A minibinder against bacterial acyl carrier protein

The binder covers an acidic face of acyl carrier protein, where a helix with exposed hydrophobic side chains runs between carboxylate-rich loops. The binder has 77 residues and lays two helices across this surface. All structures and binding effects described here come from computation, with no measurement behind them.

Target sequence: MADIETRVKEIIAEQLKVDDVANVTNEASFIDDLGADSLDTVQLIMELESEFDIEIPDEESTKIKTVQDAIDFIKANAK

Starting binder: MSPEERRELIERLLKAIRLPIFIELREIRAEFLREADRESERLGVPEDVREEIKSGIYKFFHRIRKSINRLAERIAQ

This is the structural model for those sequences.
Amino acid sequence: MADIETRVKEIIAEQLKVDDVANVTNEASFIDDLGADSLDTVQLIMELESEFDIEIPDEESTKIKTVQDAIDFIKANAK
Amino acid sequence: MSPEERRELIERLLKAIRLPIFIELREIRAEFLREADRESERLGVPEDVREEIKSGIYKFFHRIRKSINRLAERIAQ
């Protein structure tokens, strides 16, 4: 079973259509580095919520801007 | 207009349409989750059952989103 970091990066690569998951570095910004638009960002949040069965409140979702932000939030909130 | 240019235009339109729909969908889901919590508290629902209900709510809205995306893909080719 892949760890949370690996699974989060797979989801990000899939949702943002990043050909090489190696480019989904922990420091990468969804918008600035990975080319996400507004729809991509909303869908990414919803996909993470569905995968990990968690709620990401709007207040918290605006703070999730990098791959590391997503990993940190999921690690803190997923079972 | 080339076929590729036409496809890109349709994709942009369908993205613009989906954005407010998905924002609203998340809000509706949040209402379902709040109501589920409220009723679970009132009825004394055990925690494992509450988690099962919430998981079902997340899965239901996930399927709706996926269906909308598949429709958009079919329209754009």

Each step makes replacements in the binder and is compared with the incumbent, the best design so far.

Step 1 is L19N+R29Y. Leu19 packs against target Ser38 and Val42, and Arg29 forms a salt bridge with target Glu49. Predicted affinity decreases sharply, and the variant cannot be placed reliably. Lost hydrophobic packing, lost charge pairing or both may be responsible.

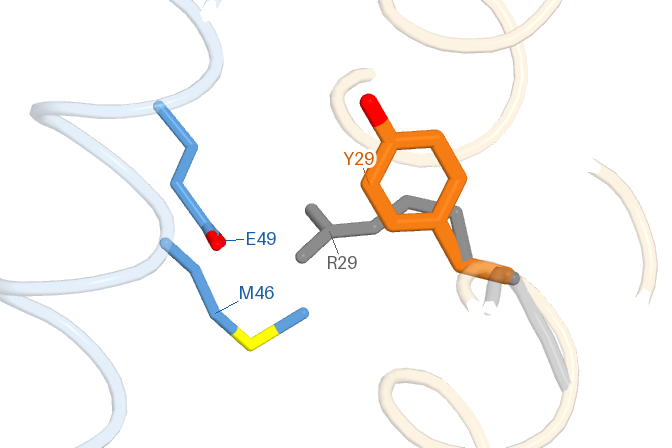
R29Y overlaid on the earlier pose near target Met46 and Glu49, with the old side chain gray, the new one orange and target residues blue. The close-ups each come from a single predicted structure, whose polar contacts are dashed; the discussion ignores those that don't recur across predictions.

Step 2 tries L25V+R65Y. Leu25 grazes target Met46, while Arg65 packs on it and pairs with target Glu47. The result is a decrease in predicted affinity. Val25 still grazes Met46, and Tyr65 keeps the packing but offers Glu47 a neutral hydrogen bond, probably a poor substitute for the salt bridge.

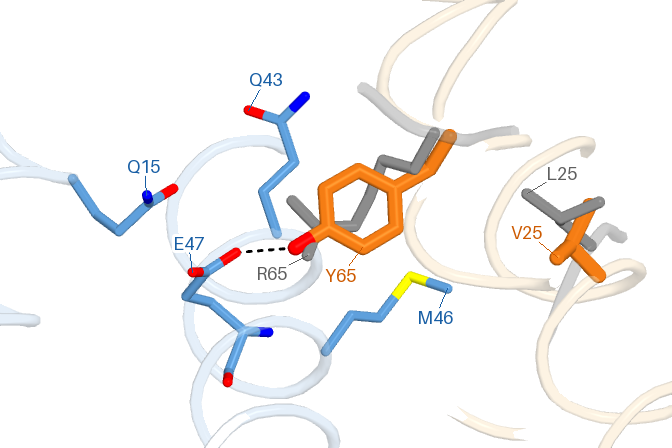
R65Y and L25V with target Gln43, Met46 and Glu47.

In step 3, L9R+A30M, Leu9 has no lasting target contact and Ala30 only brushes target Glu55. Predicted affinity increases, and this variant becomes the incumbent. Met30 packs against Glu55, plausibly because its longer side chain spans the gap. Arg9 stays off the interface, though its added positive charge could also help.

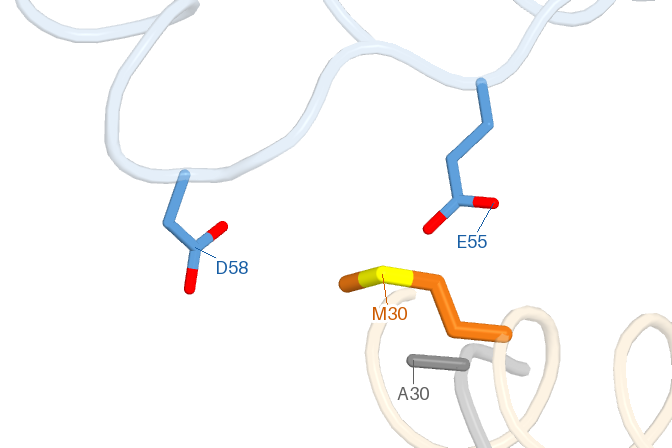
A30M with target Glu55 and Asp58.

Step 4 makes K15R+A36V. Lys15 pairs with target Asp37 and packs on Leu39; Ala36 has no steady partner. Predicted affinity increases, so both replacements carry forward. Arg15 keeps the lysine's contacts and also reaches target Asp40, while Val36 stays clear. The broad guanidinium group seems suited to bridging neighboring carboxylates.

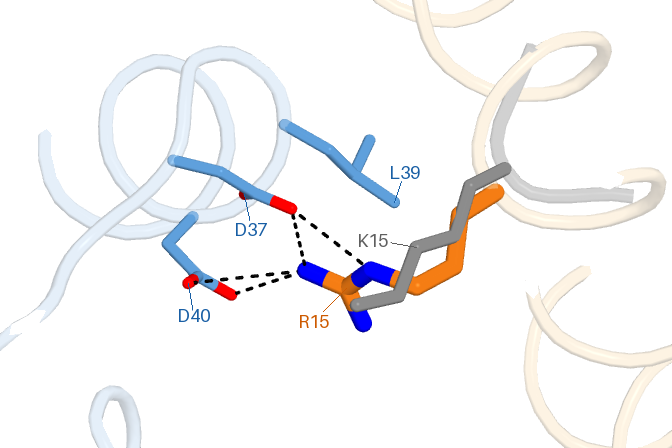
K15R with target Asp37, Leu39 and Asp40.

Step 5 is R26E+R29Y. Arg26 packs on target Met46, pairs with Glu49 and Asp58, and hydrogen-bonds to the Ile56 backbone; Arg29 also engages Glu49. A large decrease in predicted affinity follows, with no dependable pose. Removing both positive charges and placing a carboxylate among the target's acids likely turns attraction into repulsion.

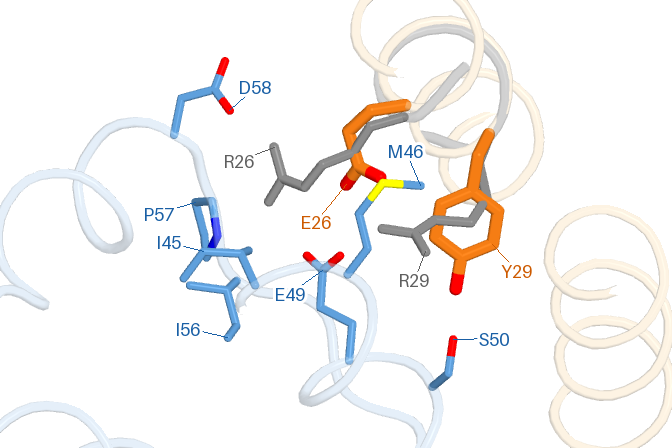
R26E and R29Y overlaid on the earlier pose near target Met46, Glu49, Ile56 and Asp58.

Step 6, R15M+F22P, changes the arginine bridging target Asp37 and Asp40 and the phenylalanine lying against target Leu39 and Gln43. Predicted affinity decreases steeply, and the binding geometry is uncertain. Methionine cannot form salt bridges, while proline removes the aromatic ring and may distort the first helix.

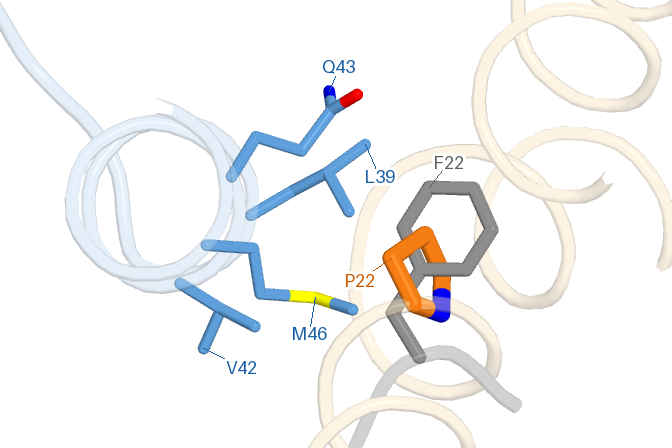
F22P overlaid on the earlier pose near target Leu39, Val42 and Gln43.

Step 7 combines F22A+R26F, altering the ring on target Leu39 and Gln43 and the arginine between target Glu49 and Asp58. Predicted affinity decreases greatly, and no trustworthy complex emerges. Alanine probably leaves a hollow, and phenylalanine at 26 cannot supply arginine's charge or hydrogen bond.

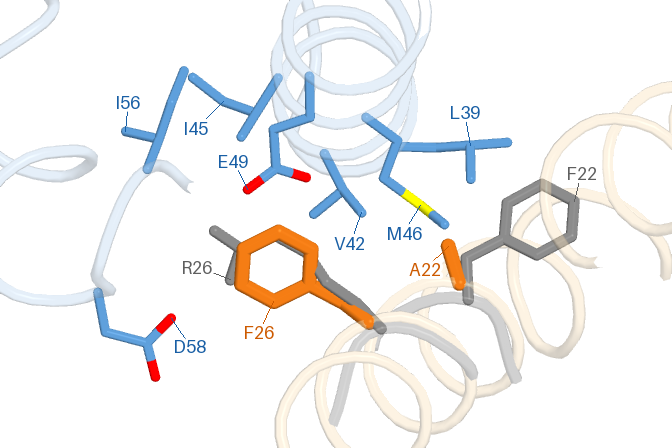
R26F and F22A overlaid on the earlier pose near target Leu39, Met46, Glu49 and Asp58.

For step 8 the replacements are R15A+E51H. Arg15 holds target Asp37, Asp40 and Leu39, and Glu51 pairs with target Lys79. Here predicted affinity decreases. Ala15 scarcely reaches Leu39, and His51 only skims target Asp53. Salt bridges vanish at both positions, so either could account for the decline.

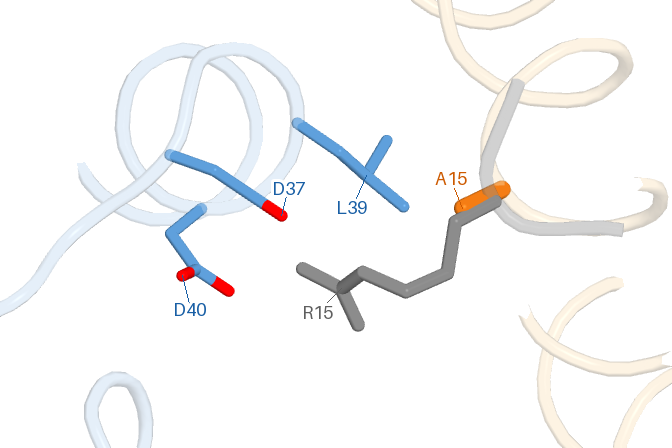
R15A with target Asp37, Leu39 and Asp40.

Step 9 introduces H62D+R74K. His62 rests against target Ser50, and Arg74 makes no regular contact. Predicted affinity increases, giving a new incumbent. The local contacts do not explain this: Asp62 sits near the like-charged target Glu47, and Lys74 remains uninvolved. Elsewhere, binder Leu25 and Arg29 now pack on target Met46, and Arg26 on target Ile45, while binder Ser55 and Tyr58 lose contacts with the target's Asp53 and Ile54, respectively. A small shift favoring the first helix may be the cause.

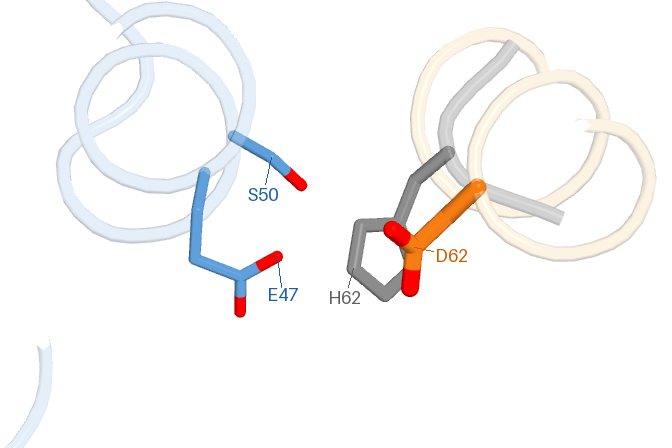
H62D with target Glu47 and Ser50.

Step 10 is I23L+R29F. Ile23 lightly touches target Val42, and Arg29 lies on target Met46 while pairing with Glu49. Predicted affinity decreases sharply, leaving the pose unresolved. The exchange at 23 is conservative, so suspicion falls on the lost charge at 29, though it is not tested alone.

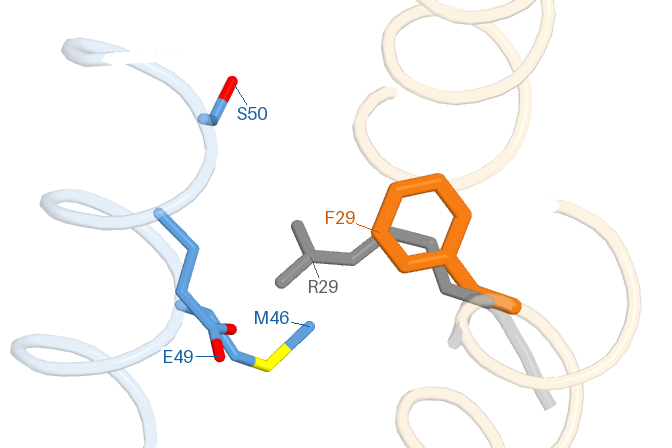
R29F overlaid on the earlier pose near target Met46, Glu49 and Ser50.

In step 11, R18L+L19I, Arg18 packs on target Leu39 and Leu19 on target Ser38. The pair decreases predicted affinity. Leu18 keeps its contact, Ile19 adds Leu39 to Ser38, and binder Ile23 gains target Val42. However, binder Arg26 and Arg29 lose their packing on target Ile45 and Met46. That loss, or the reduced positive charge, may outweigh the gains.

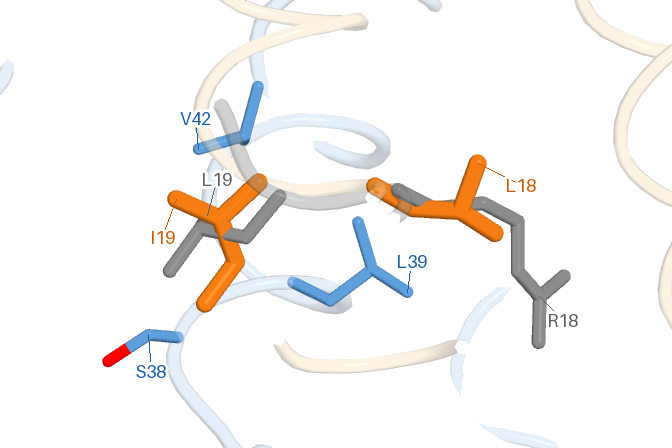
L19I and R18L with target Ser38, Leu39 and Val42.

Step 12 tries E27R+F32M. Glu27 sits close to the like-charged target Asp58, and Phe32 has no stable target contact. Predicted affinity is essentially unchanged, and the incumbent stays. Arg27 forms a salt bridge with Asp58, Met32 remains off the interface, and binder Leu25 loses its packing on target Met46. These effects may cancel, or an exposed salt bridge may simply add little.

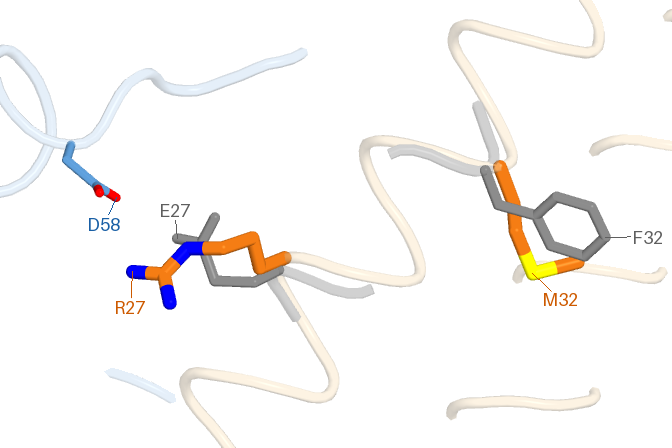
E27R and F32M with target Asp58.

Step 13 makes F22G+M30Q. Phe22 covers target Leu39 and Gln43, and Met30 leans on target Glu55. The decrease in predicted affinity is large. Gly22 only grazes target Val42 and Met46, Gln30 only grazes target Glu49 and Glu55, and binder Tyr58 loses a hydrogen bond to target Asp53. Together with the proline and alanine variants, this suggests that position 22 needs bulk, although glycine may also loosen the helix.

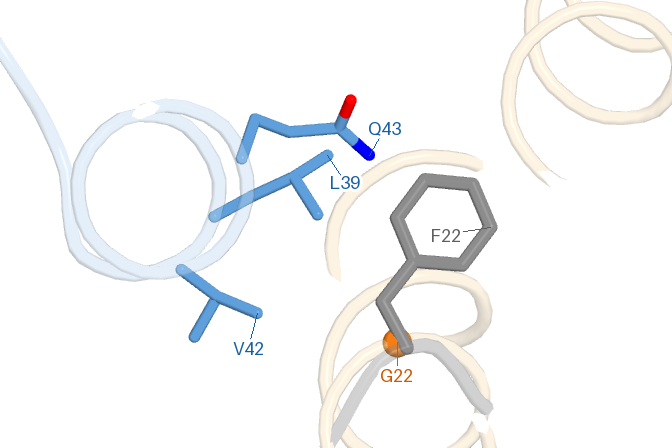
F22G with target Leu39, Val42 and Gln43.

Step 14 is R18F+N69T. Arg18 lies against target Leu39, and Asn69 hydrogen-bonds to target Gln43. Predicted affinity decreases. Phe18 and Thr69 preserve those contacts, and binder Lys66 and Glu73 gain salt bridges to target Glu47 and Lys17, but binder Arg26 and Met30 lose packing on target Ile45 and Glu55. As with leucine at 18, lost charge or a shifted first helix could be the reason.

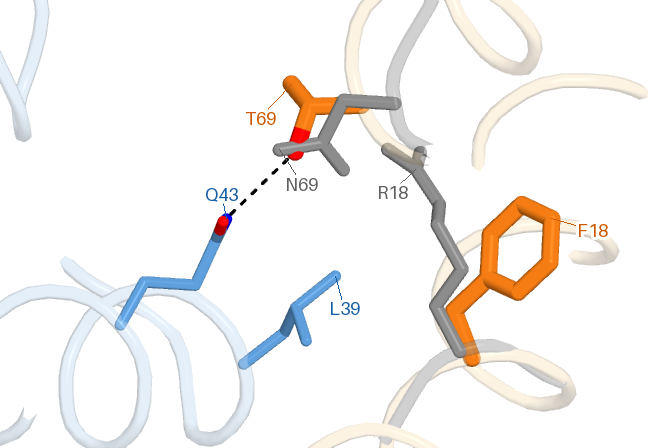
N69T and R18F with target Leu39 and Gln43.

Step 15 applies E51I+N69A. Glu51 now lies near the like-charged target Asp53, and Asn69 bonds to target Gln43. This brings a decrease in predicted affinity. Neither new side chain keeps a steady contact, and binder Leu25 slips off target Met46. Relieving the repulsion apparently fails to repay the lost hydrogen bond and packing.

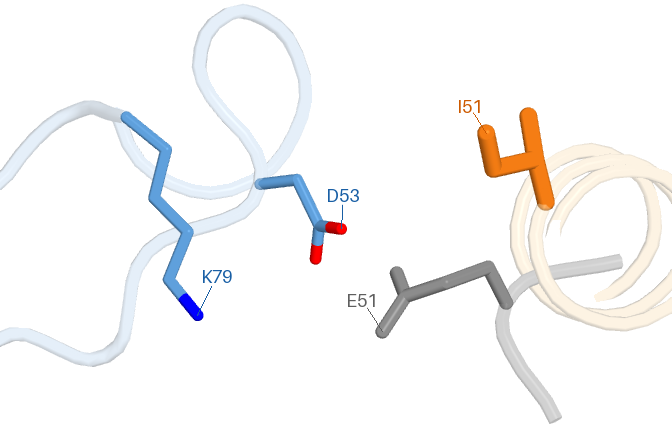
E51I with target Asp53 and Lys79.

Step 16 is R15Y+R29Y. Arg15 pairs with target Asp37 and Asp40, and Arg29 with target Glu49. Predicted affinity decreases strongly. Tyr15 packs on target Asp37 and Leu39 and hydrogen-bonds to the Ser38 backbone, and Tyr29 stays on target Met46, but neither forms a salt bridge. Aromatic packing appears unable to stand in for charge at these positions.

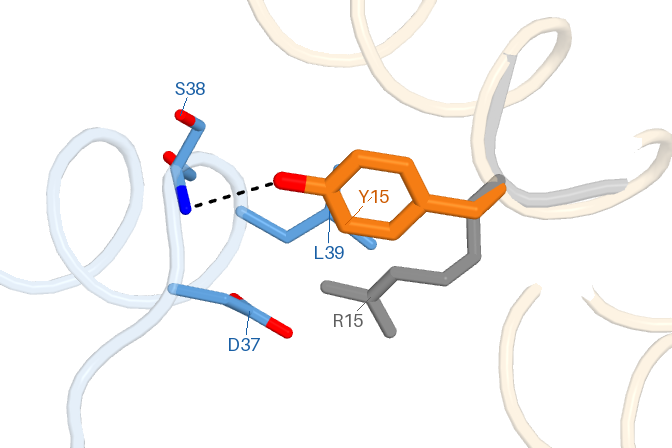
R15Y with target Asp37, Ser38 and Leu39, with the old binder overlaid on the new pose.

The best design overall comes from step 9 and carries L9R+K15R+A30M+A36V+H62D+R74K. Its predicted affinity is far above that of the starting binder, and its interface is modelled with confidence.

Final binder: MSPEERRERIERLLRAIRLPIFIELREIRMEFLREVDRESERLGVPEDVREEIKSGIYKFFDRIRKSINRLAEKIAQ

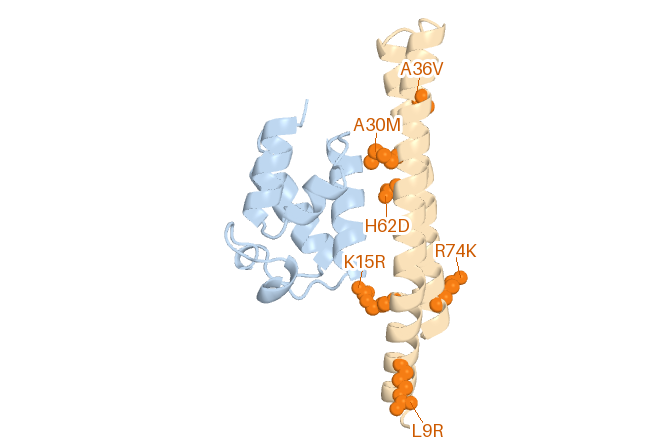
The final complex, with the target pale blue, the binder pale orange and side chains that differ from the start as orange spheres.

The predictions favor long, positively charged side chains that pair with this target's acids while lying across its hydrophobic residues. Binder Arg15 serves target Asp37, Asp40 and Leu39. Binder Arg26 and Arg29 converge on target Glu49 and Met46, with Arg26 also reaching Asp58, and binder Arg65 serves target Glu47 and Met46. Arginine is also preferred at binder position 18, beside target Leu39.

Around these charges, the predictions favor a bulky ring at binder position 22 against target Leu39 and Gln43, leucine at 19 against target Ser38, methionine at 30 against target Glu55, and asparagine at 69 to bond with target Gln43. Because every step changes two residues, each preference is an inference.

The designs predicted to bind worse trade interface arginines for neutral or acidic residues, or shrink Phe22, so these are the main changes to avoid. Like charges at binder positions 27, 51 and 62 appear tolerable, and an extra contact does not by itself raise predicted affinity.